The target is a HicB-like antitoxin domain-containing protein from Lactobacillales, and the binder is a nanobody.

Target sequence: MLFYLAVFTQGERYITVTFPDIPSAITQGKTQEEALEMAQEVLGFALEDYEKYPKASDIVELQKQHPESTIAVIGIDMAAYNRRYHSKKAPNPFD
Starting binder sequence: EVQLVESGGGVVQPGGSLRLSCVASRIEFFLYQGAWYRQTPGNQRDWLATIFYNGATFYADSVKGRFTVSRDNAKNTVYLQMNSLRPEDTALYYCRDMSALYWGQGTLVTVSS

Every structure, contact and binding outcome on this page is computed, not measured in an experiment. Numbering runs sequentially along each chain as shown.

## Variant 1: Met98Leu

By the model's reckoning, the Met98Leu variant is a weaker binder than the baseline, here the starting design. Residue 98 sits in CDR3, and the mutation exchanges one hydrophobic side chain for another of similar size. Neither the baseline nor the variant has a reliably modelled pose, so the contacts cannot explain the result. Met98 stays.

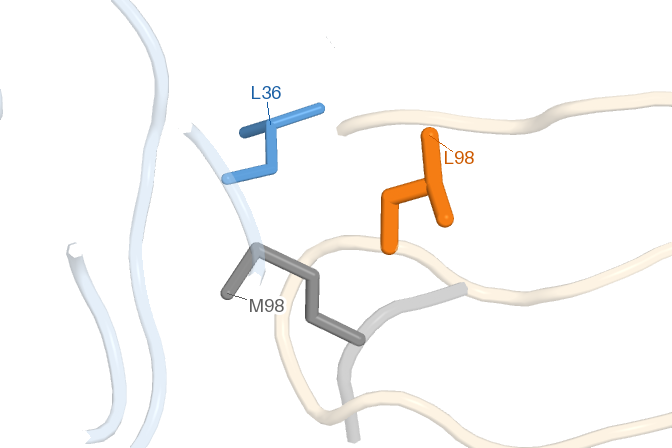
Close-up of Met98Leu, with the old side chain gray, the new one orange and target residue Leu36 blue; the old binder is laid onto the new pose. Here and below, any dashes link polar atoms that lie close in one sampled model; the discussion ignores those that don't recur across predictions.

## Variant 2: Phe58Leu/Met98Val

Predicted affinity class for Phe58Leu/Met98Val: compromised. Phe58, in CDR2, loses its aromatic ring, while Met98 in CDR3 becomes the shorter, branched valine. Both new side chains are still hydrophobic. With no dependable pose before or after, the loss cannot be assigned to either mutation, and the starting design remains the baseline.

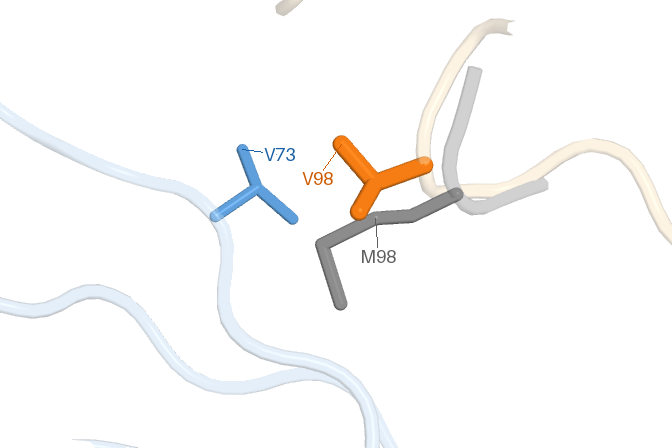
Close-up of Met98Val with target residue Val73, the old binder laid onto the new pose.

## Variant 3: Phe52Arg

Phe52Arg vs. the baseline: predicted weaker. This CDR2 mutation replaces a hydrophobic aromatic ring with a long, positively charged chain. That is a drastic change of character, but the model does not place either side chain against the target with confidence, so the cause stays open. Phe52 is kept.

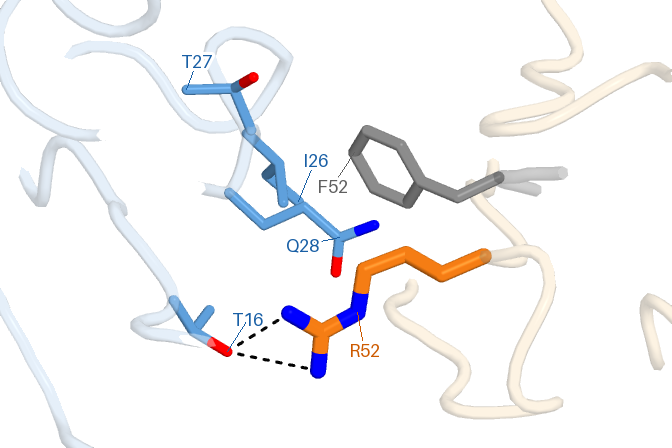
Close-up of Phe52Arg with target residues Thr16, Ile26, Thr27 and Gln28.

## Variant 4: Tyr53Ile/Phe58Leu/Asp97Glu/Leu101Tyr

By the model's reckoning, the Tyr53Ile/Phe58Leu/Asp97Glu/Leu101Tyr variant is a weaker binder than the baseline. In CDR2, two aromatic residues become aliphatic. In CDR3, Asp97 gains length but keeps its negative charge, and Leu101 becomes a larger aromatic residue. No trustworthy contacts exist for any of the four, and nothing here separates their effects. None is carried forward.

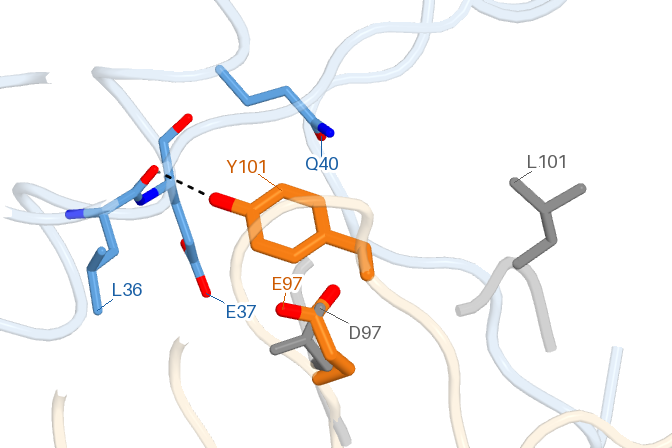
Close-up of Leu101Tyr and Asp97Glu with target residues Leu36, Glu37 and Gln40, the old binder laid onto the new pose.

## Variant 5: Arg96Pro/Asp97Glu/Leu101Val/Tyr102Glu

Predicted affinity class for Arg96Pro/Asp97Glu/Leu101Val/Tyr102Glu: compromised. All four mutations fall in CDR3. Together they remove a positive charge at 96, add a negative one at 102 and shorten the side chain at 101. Proline can also restrict the loop's backbone. The pose is uncertain on both sides of the comparison, so these remain possibilities, not explanations. The baseline is unchanged.

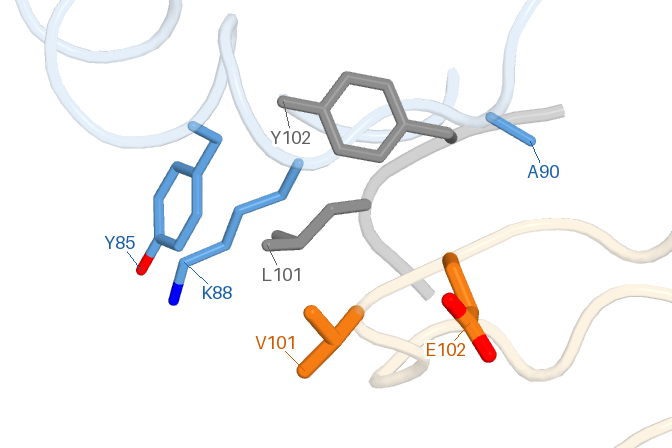
Close-up of Leu101Val and Tyr102Glu with target residues Tyr85, Lys88 and Ala90.

## Variant 6: Leu101Gly

Leu101Gly vs. the baseline: predicted much stronger. This single CDR3 mutation removes the whole side chain, and the model now settles on a confident pose. Gly101 itself makes only slight contact with the target's Phe45, so its direct contribution looks small. A plausible inference is that the missing bulk lets the rest of the binder come into place. Gly101 enters the baseline.

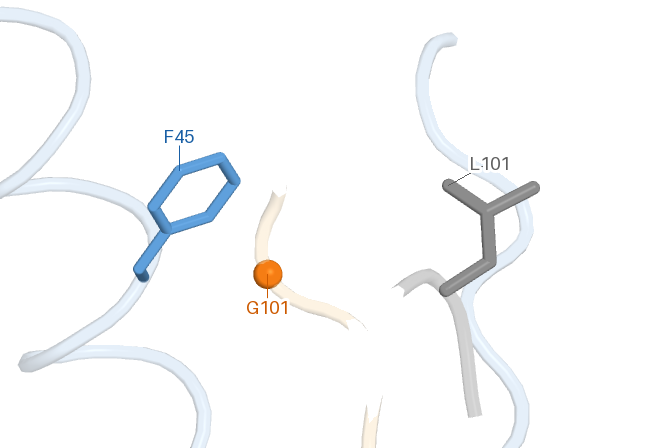
Close-up of Leu101Gly with target residue Phe45, the old binder laid onto the new pose.

## Variant 7: Asn54Gly/Phe58Ala/Ser99Tyr/Gly101Phe

By the model's reckoning, the Asn54Gly/Phe58Ala/Ser99Tyr/Gly101Phe variant is a much weaker binder than the baseline. In the baseline, Asn54 in CDR2 packs against the target's Tyr14 and hydrogen-bonds to Gln28, while Phe58 packs against Ile26. In CDR3, Ser99 lightly meets Glu41 and Phe45, and Gly101 lightly meets Phe45. The variant has no reliable pose in which to trace these contacts. The mutations strip side chains from CDR2 and add bulk to CDR3, either of which could plausibly hurt. All four are dropped.

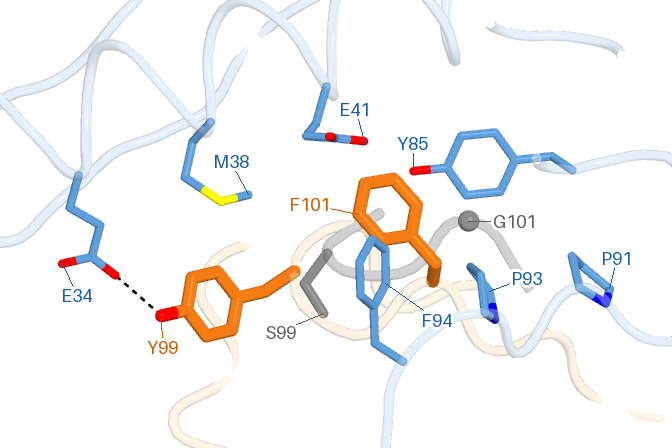
Close-up of Gly101Phe and Ser99Tyr with target residues Glu34, Met38, Glu41, Tyr85, Pro91, Pro93 and Phe94.

## Variant 8: Tyr53Arg/Phe58Leu/Arg96Trp/Gly101Asp

Predicted affinity class for Tyr53Arg/Phe58Leu/Arg96Trp/Gly101Asp: severely compromised. The baseline's Arg96, in CDR3, packs against the target's Phe45, hydrogen-bonds to that residue's backbone and forms a salt bridge with Glu48. Tryptophan has no positive charge with which to replace the salt bridge, a likely part of the loss. In CDR2, Tyr53 has no steady contact to lose, whereas Phe58 packs against Ile26. The variant's own pose is unreliable, and the four effects cannot be separated. The baseline stands.

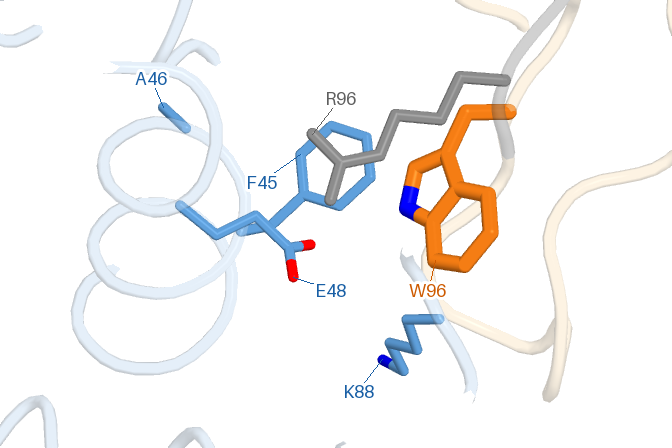
Close-up of Arg96Trp with target residues Phe45, Ala46, Glu48 and Lys88.

## Variant 9: Asn54Asp/Ala100Thr

Asn54Asp/Ala100Thr vs. the baseline: predicted stronger. Residue 54 is in CDR2 and residue 100 in CDR3. On paper, Asp54 does less than Asn54: it gives up the packing on the target's Tyr14 and the hydrogen bond to Gln28, keeping only slight contact with both. Thr100 meets Phe45 as lightly as Ala100 did. The contacts therefore do not explain the gain, nor show which mutation brings it. Both join the baseline.

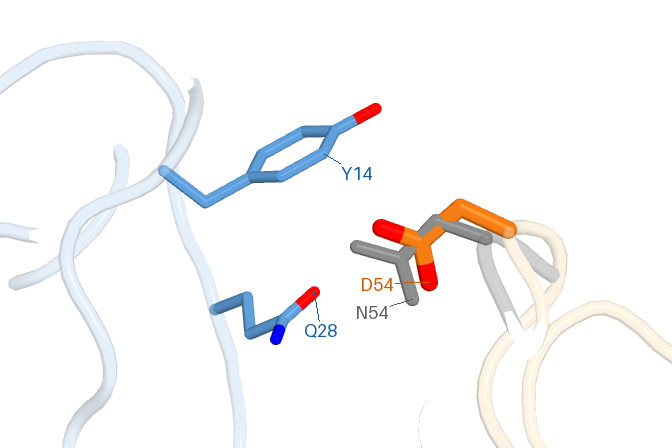
Close-up of Asn54Asp with target residues Tyr14 and Gln28.

## Variant 10: Phe52Gln/Asp54Trp/Arg96Tyr/Gly101Lys

By the model's reckoning, the Phe52Gln/Asp54Trp/Arg96Tyr/Gly101Lys variant is a much weaker binder than the baseline. Phe52 in CDR2 had been packing against the target's Ile26, Thr27 and Gln28, with Asp54 lightly touching Tyr14 and Gln28. In CDR3, Arg96 had its contacts with Phe45 and its salt bridge with Glu48. Tyrosine cannot supply that positive charge, which may contribute to the loss. Again the variant lacks a dependable pose, and no single mutation can be blamed. None is retained.

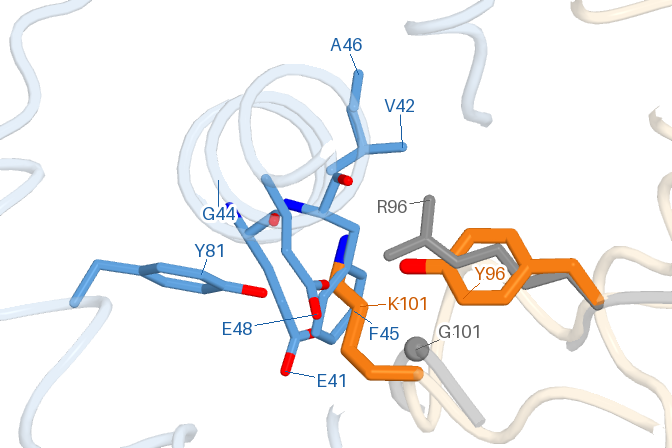
Close-up of Gly101Lys and Arg96Tyr with target residues Glu41, Val42, Gly44, Phe45, Ala46, Glu48 and Tyr81, the variant laid onto the earlier design's pose.

## Variant 11: Gln33Val/Tyr53Ile

Predicted affinity class for Gln33Val/Tyr53Ile: improved. Val33, in CDR1, keeps the slight contact Gln33 had with the target's Ile26 and Thr27 and extends it to Gln28. The larger change is in CDR2, where Tyr53 had no steady contact: Ile53 packs against Tyr14, and its backbone hydrogen-bonds to Gln28. Nearby, Phe52 now packs on Thr16 and Met98 on Val42. The added hydrophobic contact probably helps, though the two mutations are not tested apart. Both are carried forward.

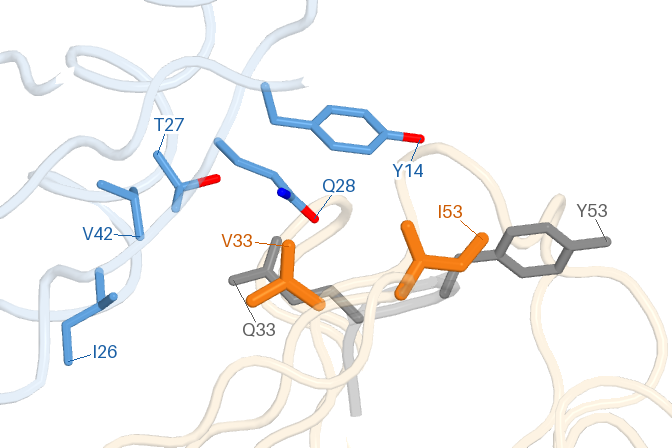
Close-up of Gln33Val and Tyr53Ile with target residues Tyr14, Ile26, Thr27, Gln28 and Val42.

## Variant 12: Asp54Val/Thr100Ile

Asp54Val/Thr100Ile vs. the baseline: predicted equivalent. In CDR2, Val54 packs against the target's Tyr14 just as Asp54 does. In CDR3, Ile100 touches Phe45 as slightly as Thr100. Around them, Ile53 loses its packing on Tyr14 and its backbone hydrogen bond to Gln28, while the backbone of Tyr32 gains a bond to Gln28. These changes may roughly cancel. The baseline keeps Asp54 and Thr100.

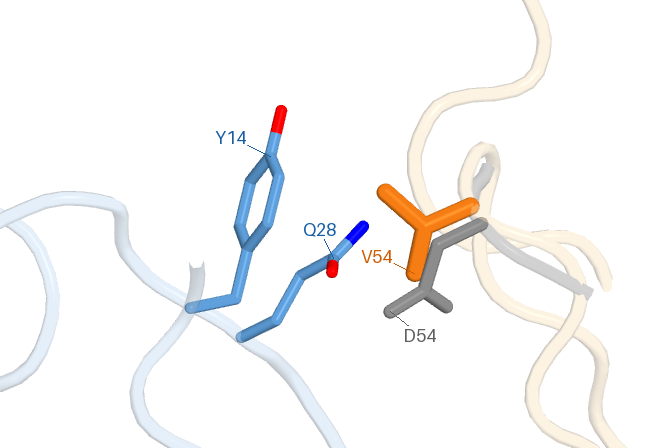
Close-up of Asp54Val with target residues Tyr14 and Gln28.

## Variant 13: Phe52Thr/Ala56Gln/Met98Leu/Ser99Asn

By the model's reckoning, the Phe52Thr/Ala56Gln/Met98Leu/Ser99Asn variant is a stronger binder than the baseline. In CDR2, Thr52 keeps only the packing on the target's Gln28, giving up Phe52's contacts with Thr16, Ile26 and Thr27. Gln56, where alanine had no steady contact, hydrogen-bonds to Thr16. In CDR3, Leu98 still packs on Val42, and Asn99 adds slight contacts with Thr27 and Gln28 to those with Met38 and Phe45. Asp54 also gains a hydrogen bond to Gln28, and Phe58 packs on Thr18. The new polar contacts may outweigh the lost aromatic packing, but the credit is shared. All four mutations are adopted.

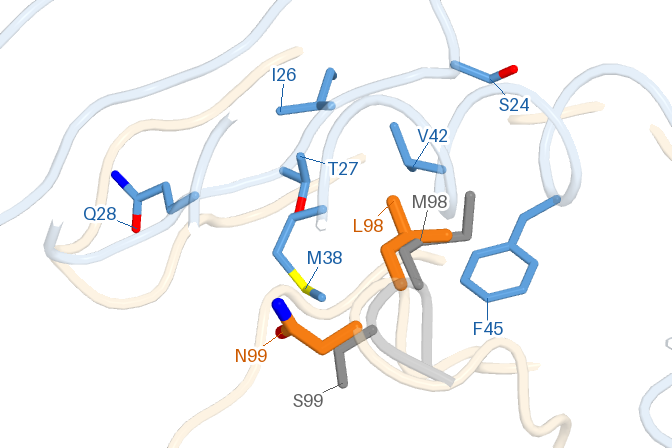
Close-up of Met98Leu and Ser99Asn with target residues Ser24, Ile26, Thr27, Gln28, Met38, Val42 and Phe45.

## Variant 14: Glu28Ile/Leu31Asp

Predicted affinity class for Glu28Ile/Leu31Asp: unaltered. Both residues belong to CDR1. Position 28 has no steady target contact with either side chain, and Leu31 has only a slight one with the target's Tyr14, which Asp31 gives up. So little contact is at stake that a neutral result is unsurprising. Neither mutation is kept.

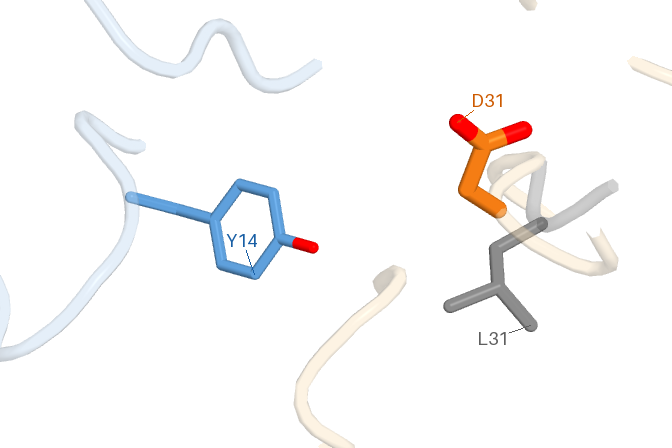
Close-up of Leu31Asp, from the variant that also carries Glu28Ile, with target residue Tyr14.

## Variant 15: Leu31Asp

Leu31Asp vs. the baseline: predicted equivalent. On its own, this CDR1 mutation again loses the slight contact with the target's Tyr14. Gln44, in the framework, also stops packing against Glu51. Neither loss shifts the prediction noticeably, which suggests that both contacts are minor. Leu31 stays.

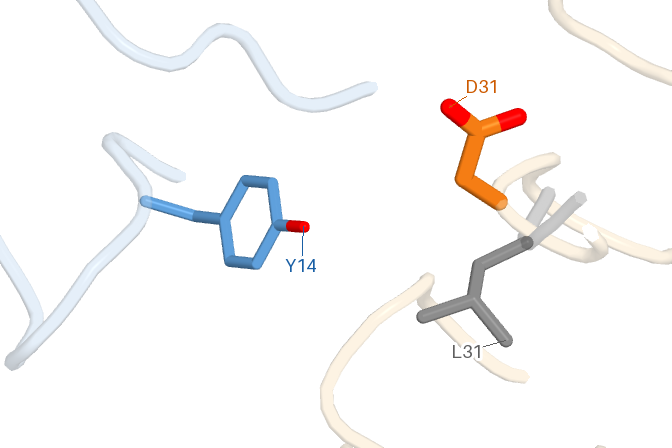
Close-up of Leu31Asp as a single mutation, with target residue Tyr14.

## Variant 16: Thr50Gln/Arg96Lys/Leu98Ile/Gly101Leu

By the model's reckoning, the Thr50Gln/Arg96Lys/Leu98Ile/Gly101Leu variant is a much weaker binder than the baseline. In CDR2, Gln50 keeps the packing on the target's Ile26 and adds a hydrogen bond to its backbone. In CDR3, Ile98 packs on Thr27, Val42 and Phe45, and Leu101 packs on Lys88. Lys96, however, retains only the packing on Phe45, losing the backbone hydrogen bond and the salt bridge with Glu48. Framework Arg45 picks up a salt bridge with Glu48, but the whole pose shifts, and Asp54 no longer packs on Tyr14. Restored bulk at 101 may drive that shift, though the combination leaves this unproven. The baseline is unchanged.

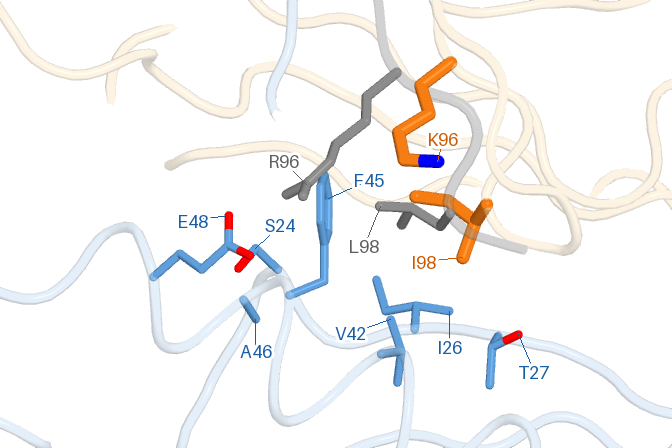
Close-up of Leu98Ile and Arg96Lys with target residues Ser24, Ile26, Thr27, Val42, Phe45, Ala46 and Glu48.

## Variant 17: Val33Tyr

Predicted affinity class for Val33Tyr: compromised. In CDR1, Tyr33 keeps valine's packing on the target's Thr27 and Gln28 and adds a hydrogen bond to the backbone of Gln28. Elsewhere, Ile53 loses its own backbone hydrogen bond to Gln28, and Gln44 its packing on Glu51. The larger tyrosine may disturb its neighbors more than its new bond repays. Val33 remains.

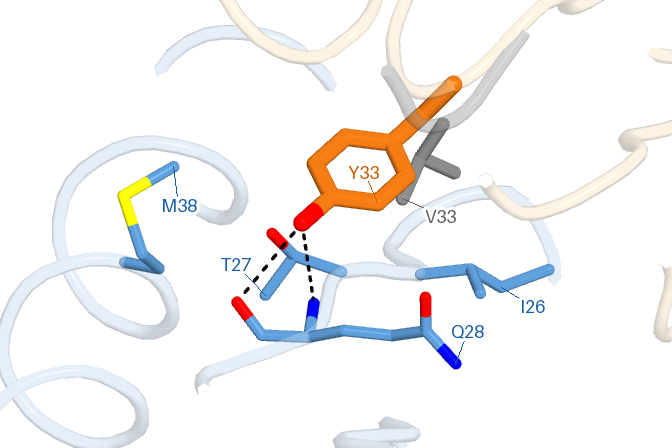
Close-up of Val33Tyr with target residues Ile26, Thr27, Gln28 and Met38.

## Variant 18: Gln56Glu

Gln56Glu vs. the baseline: predicted equivalent. This CDR2 mutation keeps the hydrogen bond to the target's Thr16, adds one to Gln28 and packs on Thr16. At the same time, Asp54 moves against Glu12, hydrogen-bonding to its backbone but bringing two negative charges close together. That repulsion may offset the new contacts. Gln56 is retained.

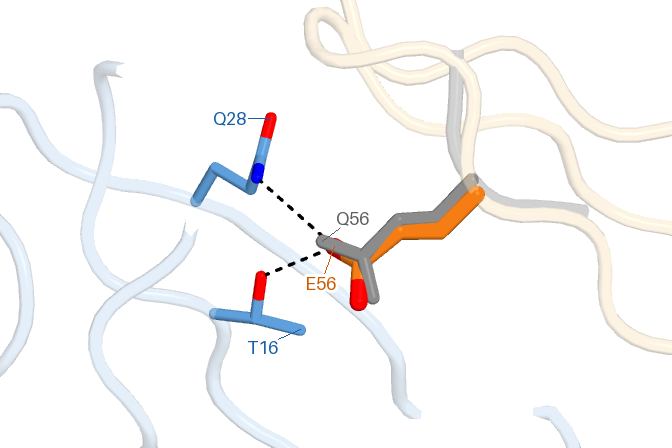
Close-up of Gln56Glu with target residues Thr16 and Gln28.

## The best design

The overall best is the variant 13 design, predicted to bind far better than the starting design. It combines Gln33Val, Phe52Thr, Tyr53Ile, Asn54Asp, Ala56Gln, Met98Leu, Ser99Asn, Ala100Thr and Leu101Gly.

Final binder sequence: EVQLVESGGGVVQPGGSLRLSCVASRIEFFLYVGAWYRQTPGNQRDWLATITIDGQTFYADSVKGRFTVSRDNAKNTVYLQMNSLRPEDTALYYCRDLNTGYWGQGTLVTVSS

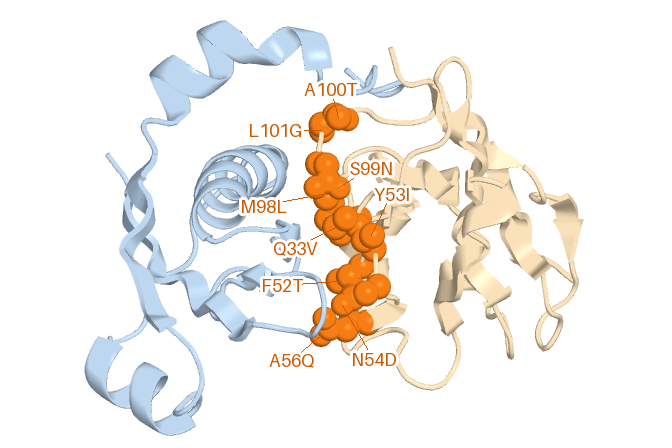
The whole final complex, with the target pale blue, the binder pale orange and the side chains that differ from the start shown as orange spheres.

## What this target wants from a binder

The clearest lesson is at position 101, where the predictions favor glycine. Leu101Gly alone brings a large gain, and every later variant with a bigger residue there falls far behind, though always alongside other mutations.

Position 96 favors arginine, which pairs its positive charge with the target's Glu48 and also holds Phe45. Every replacement, even lysine, appears in a losing combination, so the preference is likely but not isolated. In the framework, Arg45 makes a similar charge pairing with Asp49, and Trp47 packs on Pro23, Ser24 and Ile26; neither is mutated here.

Around the target's Tyr14, Ile26, Thr27 and Gln28, compact hydrophobic residues suit positions 33 and 53. Tyrosine at 33 is predicted to be worse by itself. Phe58 packs on Thr18 and Ile26, and variants that shrink it all lose, again in company. Position 98 takes a hydrophobic side chain against Val42, but leucine's value depends on context: it loses in the starting design and appears in a winning combination later.

Polar residues can fit at 52 and 56, near Gln28 and Thr16: threonine at 52 arrives in a winning combination, though glutamine there sits in a losing one, and glutamine and glutamate are equivalent at 56. Position 54 tolerates aspartate or valine, while position 31 matters little. The predictions advise against bulk at 101, against replacing the arginine at 96, and against judging a mutation by its new contacts alone, since several variants gain contacts without gaining predicted affinity.